# Mutating a minibinder against a DUF1257 protein

The target is a DUF1257 domain-containing protein from Microcoleaceae.

Target sequence: MIARLGVISLTGEVEREELIAQLRAAGVKHNPDDILRIARLPDGKIVFLEIGNDGSGWQHIRKQHAENFAGRGIPEDQIIDAVIAAVINGRILGNQGRSRTVYEIDFNGAIQYISVEVANNGYIVGANPTRQNLIRRFTQER

Starting minibinder sequence: QKYSKKALKVMDKIRKLLSKKKLKNFSKKDKDKLDDLIDELSTYISQKDIKKFLKDEFGKEYEEAIN

Predicted complex (target, then binder):
Amino acid sequence: MIARLGVISLTGEVEREELIAQLRAAGVKHNPDDILRIARLPDGKIVFLEIGNDGSGWQHIRKQHAENFAGRGIPEDQIIDAVIAAVINGRILGNQGRSRTVYEIDFNGAIQYISVEVANNGYIVGANPTRQNLIRRFTQER
Amino acid sequence: QKYSKKALKVMDKIRKLLSKKKLKNFSKKDKDKLDDLIDELSTYISQKDIKKFLKDEFGKEYEEAIN
Repeated sequence: MIARLGVISLTGEVEREELIAQLRAAGVKHNPDDILRIARLPDGKIVFLEIGNDGSGWQHIRKQHAENFAGRGIPEDQIIDAVIAAVINGRILGNQGRSRTVYEIDFNGAIQYISVEVANNGYIVGANPTRQNLIRRFTQER
Repeated sequence: QKYSKKALKVMDKIRKLLSKKKLKNFSKKDKDKLDDLIDELSTYISQKDIKKFLKDEFGKEYEEAIN
């Protein structure tokens, strides 16, 4: 299976179904028909993004943050890829707010800063481009 | 517009902080607290909506606090 090396294919659907089966076996609350992305982190934790609603998941991210993501050079059709890449590969810098971890990632040749909340069960609650003042604090050594 | 309970709670904390004294009179501690609240609010609602909230309730000079 090569799909989890970044290649979108039918083998990616096999990995997706395997990870969903593991969520089910672990008793994790999820809606498999709503899962837009699912991935395993380097530490073994499974994270997943559902279609969601106005308050969490993709519909919330899109509604509240798509314009700001686009202003940072991440168009709407790339936001999900960027969020997943941040959680899998990003360097952790700290927090924005109570519950969102700030990730630094090289995305499509540009350094991006993305704040993501992942619940204890792996549900991706939300994501936003990290606030500029906070980026300055992390990157200015103060 | 209808915001989540979490967003509304943060907005109320901002209202309380900004009602106590004018922005020009903020200490470093006051400014840090406002920054922390705006950091959190920015996770829940758009930059545009925060600017509108600050401008409509406190005046144009406050909308730059988003930055």

Every structure and every change in binding described here is predicted by computation, and none is measured.

## Helix 2 and the loop that follows it

Is binding lost when the binder takes Ile38Phe and Thr43Ser? Yes, predicted binding declines. Phe38 rests against target Arg131, as isoleucine does. Ser43 keeps threonine's backbone hydrogen bonds to target His65 and Arg100, but trades packing on target Gln96 for a hydrogen bond. Binder Ala65 also loses its backbone bond to Arg131. Either mutation could be responsible, and the starting design remains the reference, the best design so far, on which each mutant is built.

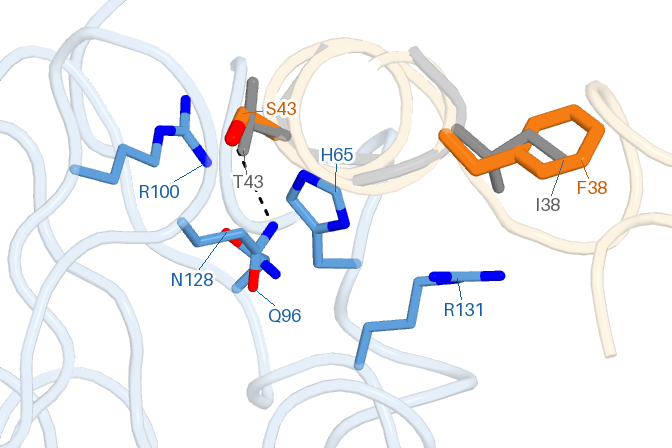
Thr43Ser and Ile38Phe, with old side chains in gray, new ones in orange, and target residues including His65, Gln96, Arg100 and Arg131 in blue. The close-ups each come from a single predicted structure, whose polar contacts are dashed; the text follows the consensus of the predictions, so the two can differ.

How does predicted affinity change with Glu40Ser and Ser46Gln? It falls. Glu40 lies against target Gly97 and Arg98, whereas the shorter serine finds no lasting partner. Gln46 repeats serine's backbone hydrogen bond and packing with target Gln64. The lost contact at position 40 is a plausible cause, though the mutations are not tested apart.

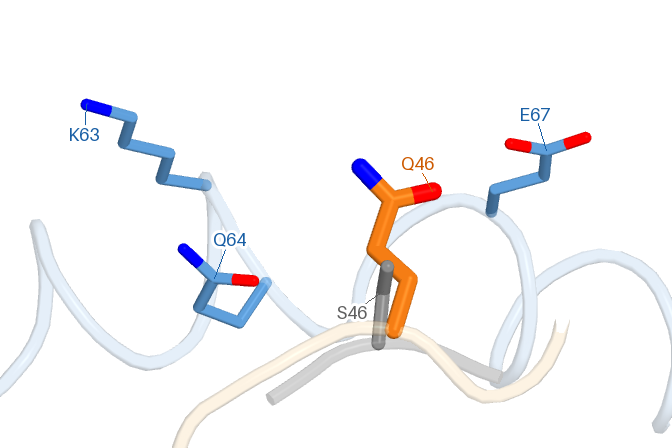
Ser46Gln beside target Lys63, Gln64 and Glu67.

What impact do Thr43Gln and Ile66Leu have on binding strength? Computed strength decreases sharply. In the reference, Thr43 nestles against target Gln96 and Arg100, and the backbone of Ile66, in helix 4, bonds to target Arg131. The mutant cannot be placed reliably on the target, so there are no new contacts to explain the drop.

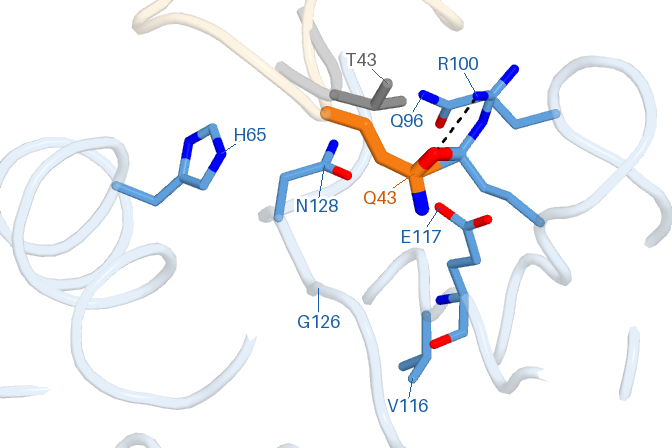
Thr43Gln among target His65, Gln96, Arg100 and Glu117.

Do Ser42Asp and Asp49Tyr cost any binding? No, predicted binding is roughly preserved. Ser42 only grazes the target, while aspartate hydrogen-bonds to target Gln96. Position 49, in helix 3, goes from brushing target Gln64 to having no stable contact, and binder Lys48 gains a salt bridge with target Glu67. The added contacts bring no clear benefit, and neither mutation is kept.

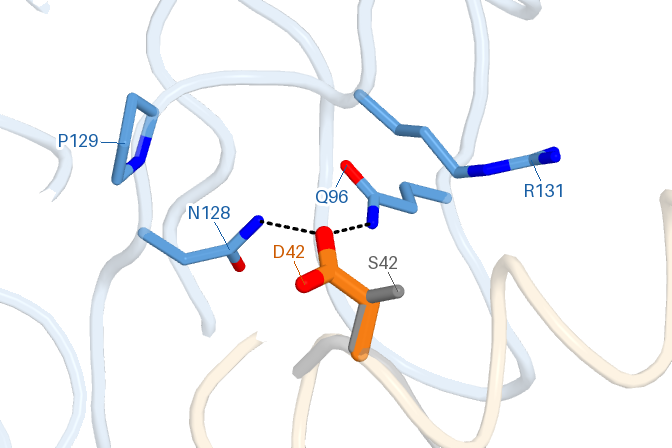
Ser42Asp near target Gln96, Asn128 and Arg131.

What happens to predicted affinity with Glu40Leu and Gln47Met? It drops. Leu40 still touches target Gly97 but loses Arg98, whose positive charge probably suits glutamate better. Position 47, in helix 3, stays at the fringe near target Asn68. Binder Ser42 gains a hydrogen bond to target Gln96, while binder Ala65 loses its bond to target Arg131. The reference stands.

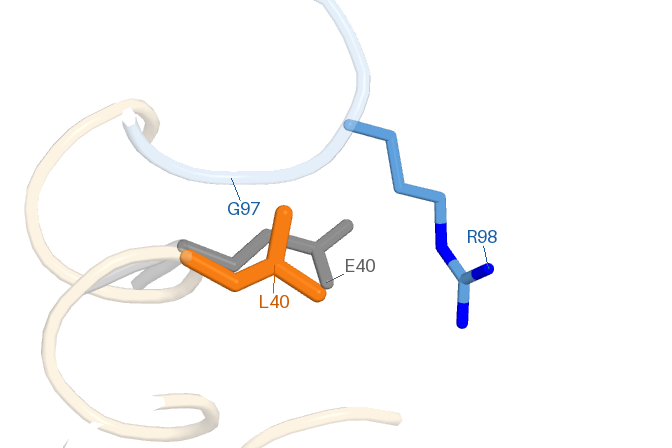
Glu40Leu beside target Gly97 and Arg98.

## Helix 2 and its neighbouring helices

How do Asp39Asn and Ala65Tyr affect binding strength? Modelled strength increases. Asp39, in helix 2, forms salt bridges with target Arg131 and Arg137. Neutral asparagine hydrogen-bonds to Arg131 instead, keeping the backbone bond to target Gln96 and the packing on target Leu134, so a charge seems dispensable here. In helix 4, Tyr65 retains alanine's backbone bond to Arg131, and nearby binder Asn67 gains a backbone-to-backbone bond with target Asn133. Both mutations enter the reference, with their separate contributions unknown.

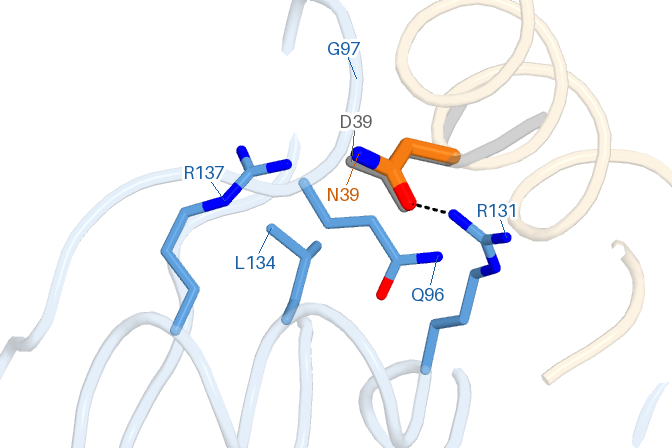
Asp39Asn among target Gln96, Arg131, Leu134 and Arg137.

Is binding lost with Thr43His and Gln47Ile? Yes, predicted binding declines steeply, and no dependable bound arrangement emerges. Gln47 only skims target Asn68 in the reference, whereas Thr43 engages target His65, Gln96 and Arg100. That makes position 43 the likelier source of disruption in this mutant, without proving it.

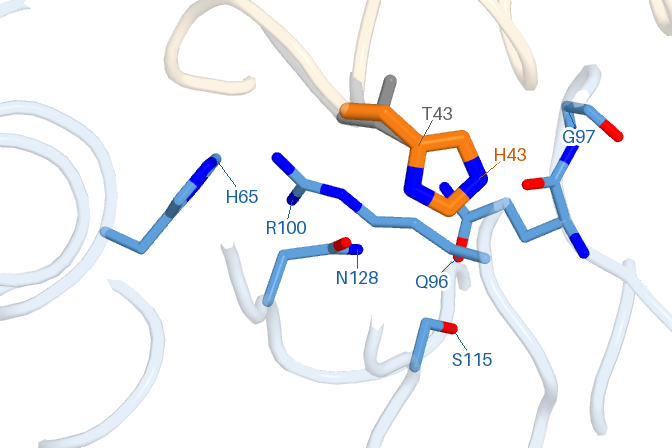
Thr43His laid onto the reference's pose, with target His65, Gln96 and Arg100.

How does predicted affinity respond to Lys48Glu and Tyr65Gln? It holds about steady. Position 48, in helix 3, hardly reaches target Glu67 with either charge. Gln65 keeps the bond to target Arg131, which uses the binder's backbone and so may depend little on the side chain. Binder Gln47 gains packing against target Asn68, but the reference keeps Lys48 and Tyr65.

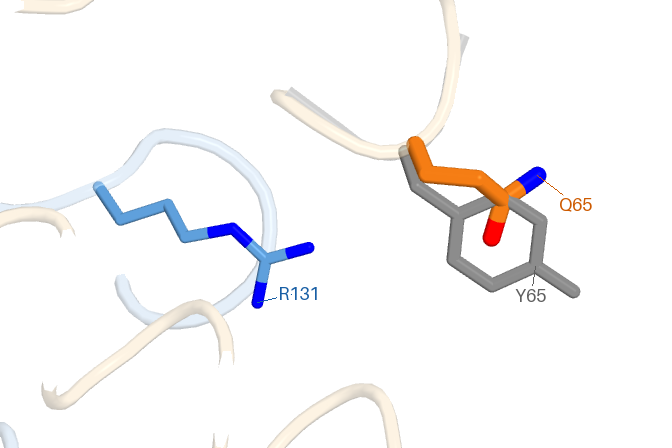
Tyr65Gln beside target Arg131.

What do Lys28Gln and Thr43His do to binding strength? Computed strength decreases greatly, and the mutant's placement is uncertain. Lys28, early in helix 2, has no persistent target contact in the reference. Suspicion therefore falls on the histidine ring, which may not fit where threonine sits against target Gln96 and Arg100.

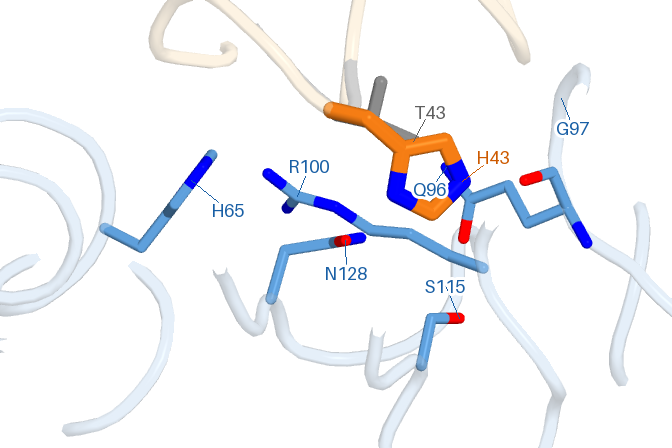
Thr43His superimposed on the reference's pose, near target Gln96, Arg100 and Asn128.

## The target-facing side of helix 2

Does binding suffer with Glu40Trp and Thr43Gln? Yes, it is predicted to be far weaker. Trp40 leans on target Arg98 but gives up glutamate's salt bridge to it and the contact with target Gly97. Gln43 gains hydrogen bonds to target Ser99 and the Arg98 backbone, yet lets go of target His65 and Gln96. Binder Asn39 also loses its backbone bond to Gln96. New hydrogen bonds from binder Ser42 and Gln47 evidently do not compensate.

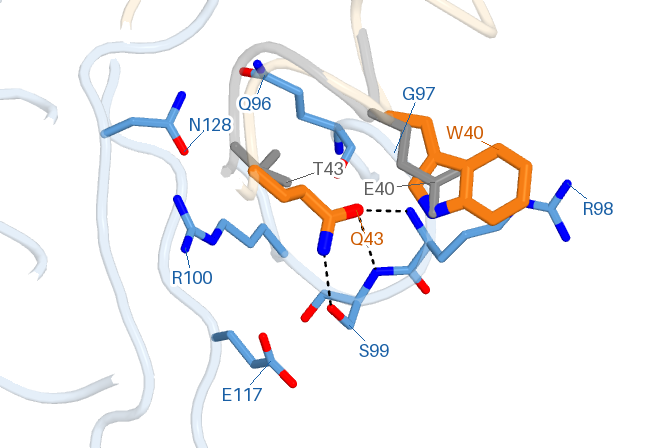
Thr43Gln and Glu40Trp along target Gln96, Gly97, Arg98, Ser99 and Arg100.

What change in predicted affinity follows Asp35Pro and Asn39Gln? It falls a long way. Asp35 forms salt bridges with target Arg131 and Arg137, and Asn39 bonds to target Gln96 and Arg131. The mutant sits differently, with Gln39 bonding to the target's Asp43 and Pro35 scarcely reaching it. Proline removes the charge and tends to disrupt helices, which could explain the move, although the longer glutamine may contribute.

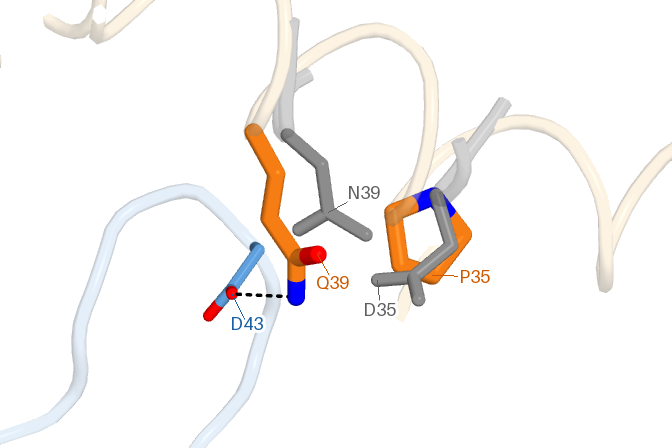
Asn39Gln and Asp35Pro near target Asp43, with the old binder laid onto the new pose.

What is the effect of Thr43Tyr and Tyr44His on binding strength? Modelled strength decreases. Tyr43 loses threonine's hydrogen bonds and only brushes target His60 and Arg100, while loop position 44 loses its faint contact with target His60 and Gln64. Binder Glu40 no longer packs against target Gly97 and Arg98, and binder Ser46 loses its bond to Gln64, suggesting that this whole stretch loosens.

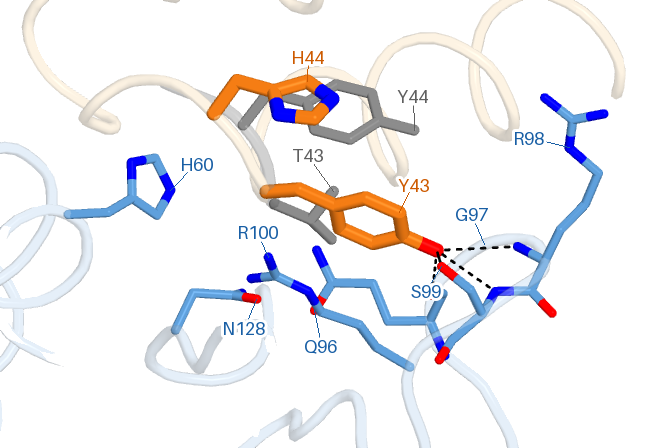
Thr43Tyr and Tyr44His with target His60, Gly97, Arg98 and Arg100.

Is binding lost with Asp35Glu and Thr43His? Yes, predicted binding declines. The binder adopts a different pose, in which His43 leaves threonine's partners to lie against target Gly55 and His60, bonding to the Gly55 backbone. Glu35 keeps a salt bridge to target Arg131 and reaches target Gln96, Gly97 and Arg100, but loses Asn133 and Arg137. Histidine finds a site here, though the arrangement as a whole appears less favorable.

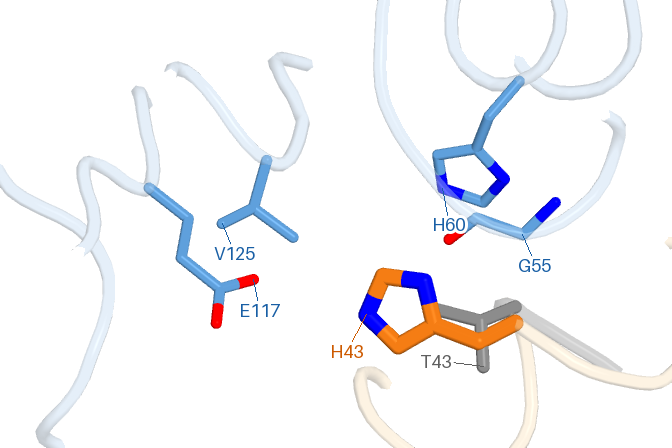
Thr43His near target Gly55, His60, Glu117 and Val125, with the old binder laid onto the new pose.

Where does predicted affinity go with Asn39Tyr and Ile66Gln? It falls sharply, and the complex is too uncertain to read. In the reference, Asn39 sits among target Gln96, Arg131 and Leu134, and the Ile66 backbone bonds to Arg131. Tyrosine may be too bulky, or glutamine may unsettle helix 4, but the contacts cannot say which.

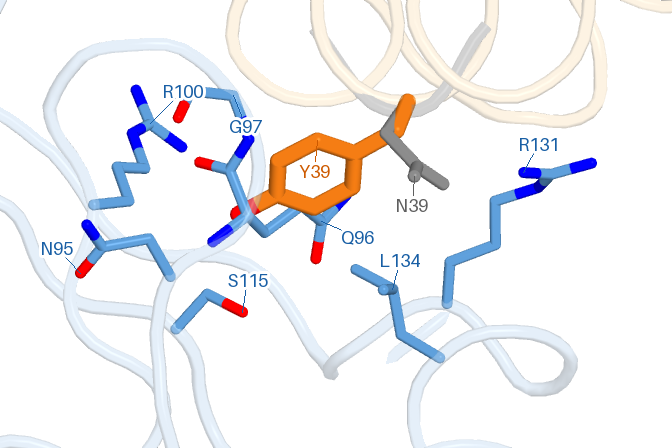
Asn39Tyr laid onto the reference's pose, with target Gln96, Arg131 and Leu134.

How is binding strength affected by Glu40Tyr and Tyr44Met? It is predicted to decrease greatly, and the mutant has no trustworthy placement. Tyr44 is peripheral in the reference, while Glu40 forms a salt bridge with target Arg98 that tyrosine cannot make. Every mutant replacing Glu40 so far fares worse, which hints that the acid matters, though each carries a second mutation.

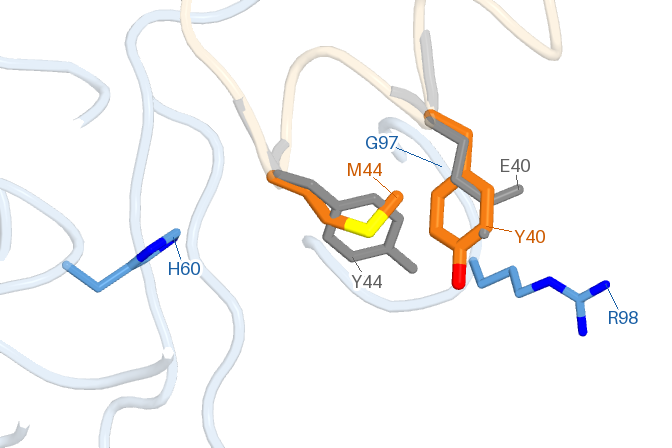
Glu40Tyr and Tyr44Met laid onto the reference's pose, with target His60, Gly97 and Arg98.

Is binding lost with Ser42Asp and Thr43His? No, a large gain is predicted. The binder shifts, and position 42, previously marginal, now hydrogen-bonds to target Gln64 and His65 and forms a salt bridge with target Arg100. His43 bonds to target Glu117 and the Gly55 backbone and rests on target Val125. Binder Asp35 gives up target Asn133 and Arg137 and settles against Gln96, while binder Lys28 and Asp32 take up Arg137.

Aspartate thus inherits threonine's partners His65 and Arg100, which may free histidine to occupy its own site. Such cooperation would explain why neither mutation yields a gain in its earlier pairings. Both join the reference.

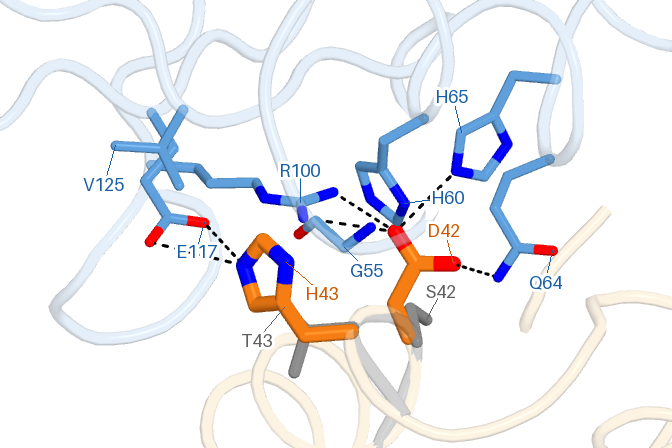
Thr43His and Ser42Asp with target Gly55, Gln64, His65, Arg100, Glu117 and Val125, the old binder laid onto the new pose.

What happens to predicted affinity with Lys31Glu and Tyr44Ile? It rises. Lys31, in helix 2, makes only glancing contact with the like-charged target Arg137, whereas glutamate forms salt bridges with target Arg131 and Arg137. Position 44 has no lasting target contact before or after, so the charge reversal is the likelier cause, though it is not isolated. Binder His43 gains a bond to target Arg100, and binder Tyr65 leaves target Asn133 to pack against Arg131 as binder Ile38 withdraws. Both mutations are kept.

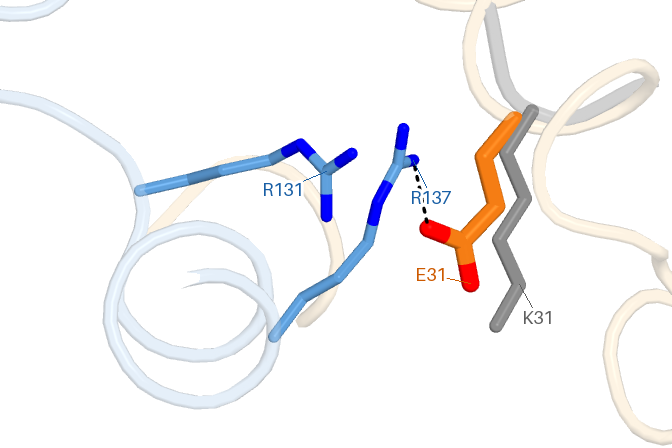
Lys31Glu beside target Arg131 and Arg137.

## The interface as a whole

The best design carries Lys31Glu, Asp39Asn, Ser42Asp, Thr43His, Tyr44Ile and Ala65Tyr. Its interface is modelled with confidence, and it is predicted to bind far better than the starting design.

Final sequence: QKYSKKALKVMDKIRKLLSKKKLKNFSKKDEDKLDDLINELDHIISQKDIKKFLKDEFGKEYEEYIN

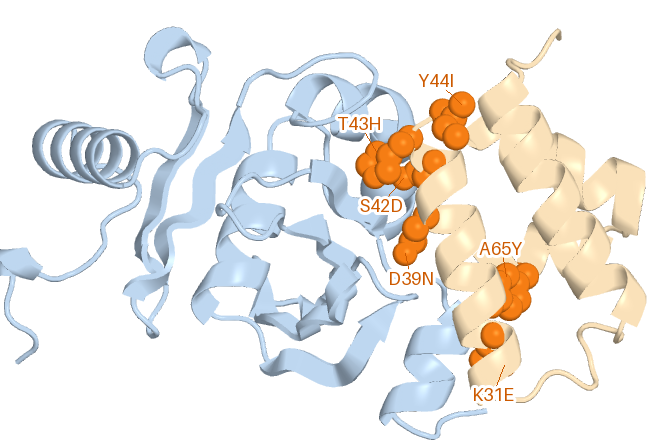
The final complex, with the target in pale blue, the binder in pale orange and the side chains that differ from the start as orange spheres.

What does this target want from a binder? The predictions favor an acidic face on helix 2, set against the target's arginines. Binder Glu31, Asp32 and Asp35 meet the target's Arg131 and Arg137 patch, binder Asp36 pairs with target Arg98, and binder Asp42 with target Arg100. They favor Asp42 and His43 together, with the ring among target Gly55, His60, Glu117 and Val125. At binder position 39 they favor a compact polar side chain, with asparagine bonding to target Gln96 and Ser99. Around this core, the backbones of binder Ile45 and Gln47 hold target Gln64, and binder Tyr65 lies against target Arg131.

The predictions disfavor mutants with histidine at 43 but no Asp42, or with serine, glutamine or tyrosine there. They also argue against proline at 35, larger side chains at 39 and, at least in the earlier pose, replacing Glu40. Each of these cautions comes from paired mutations, so it applies most firmly to the combinations tried.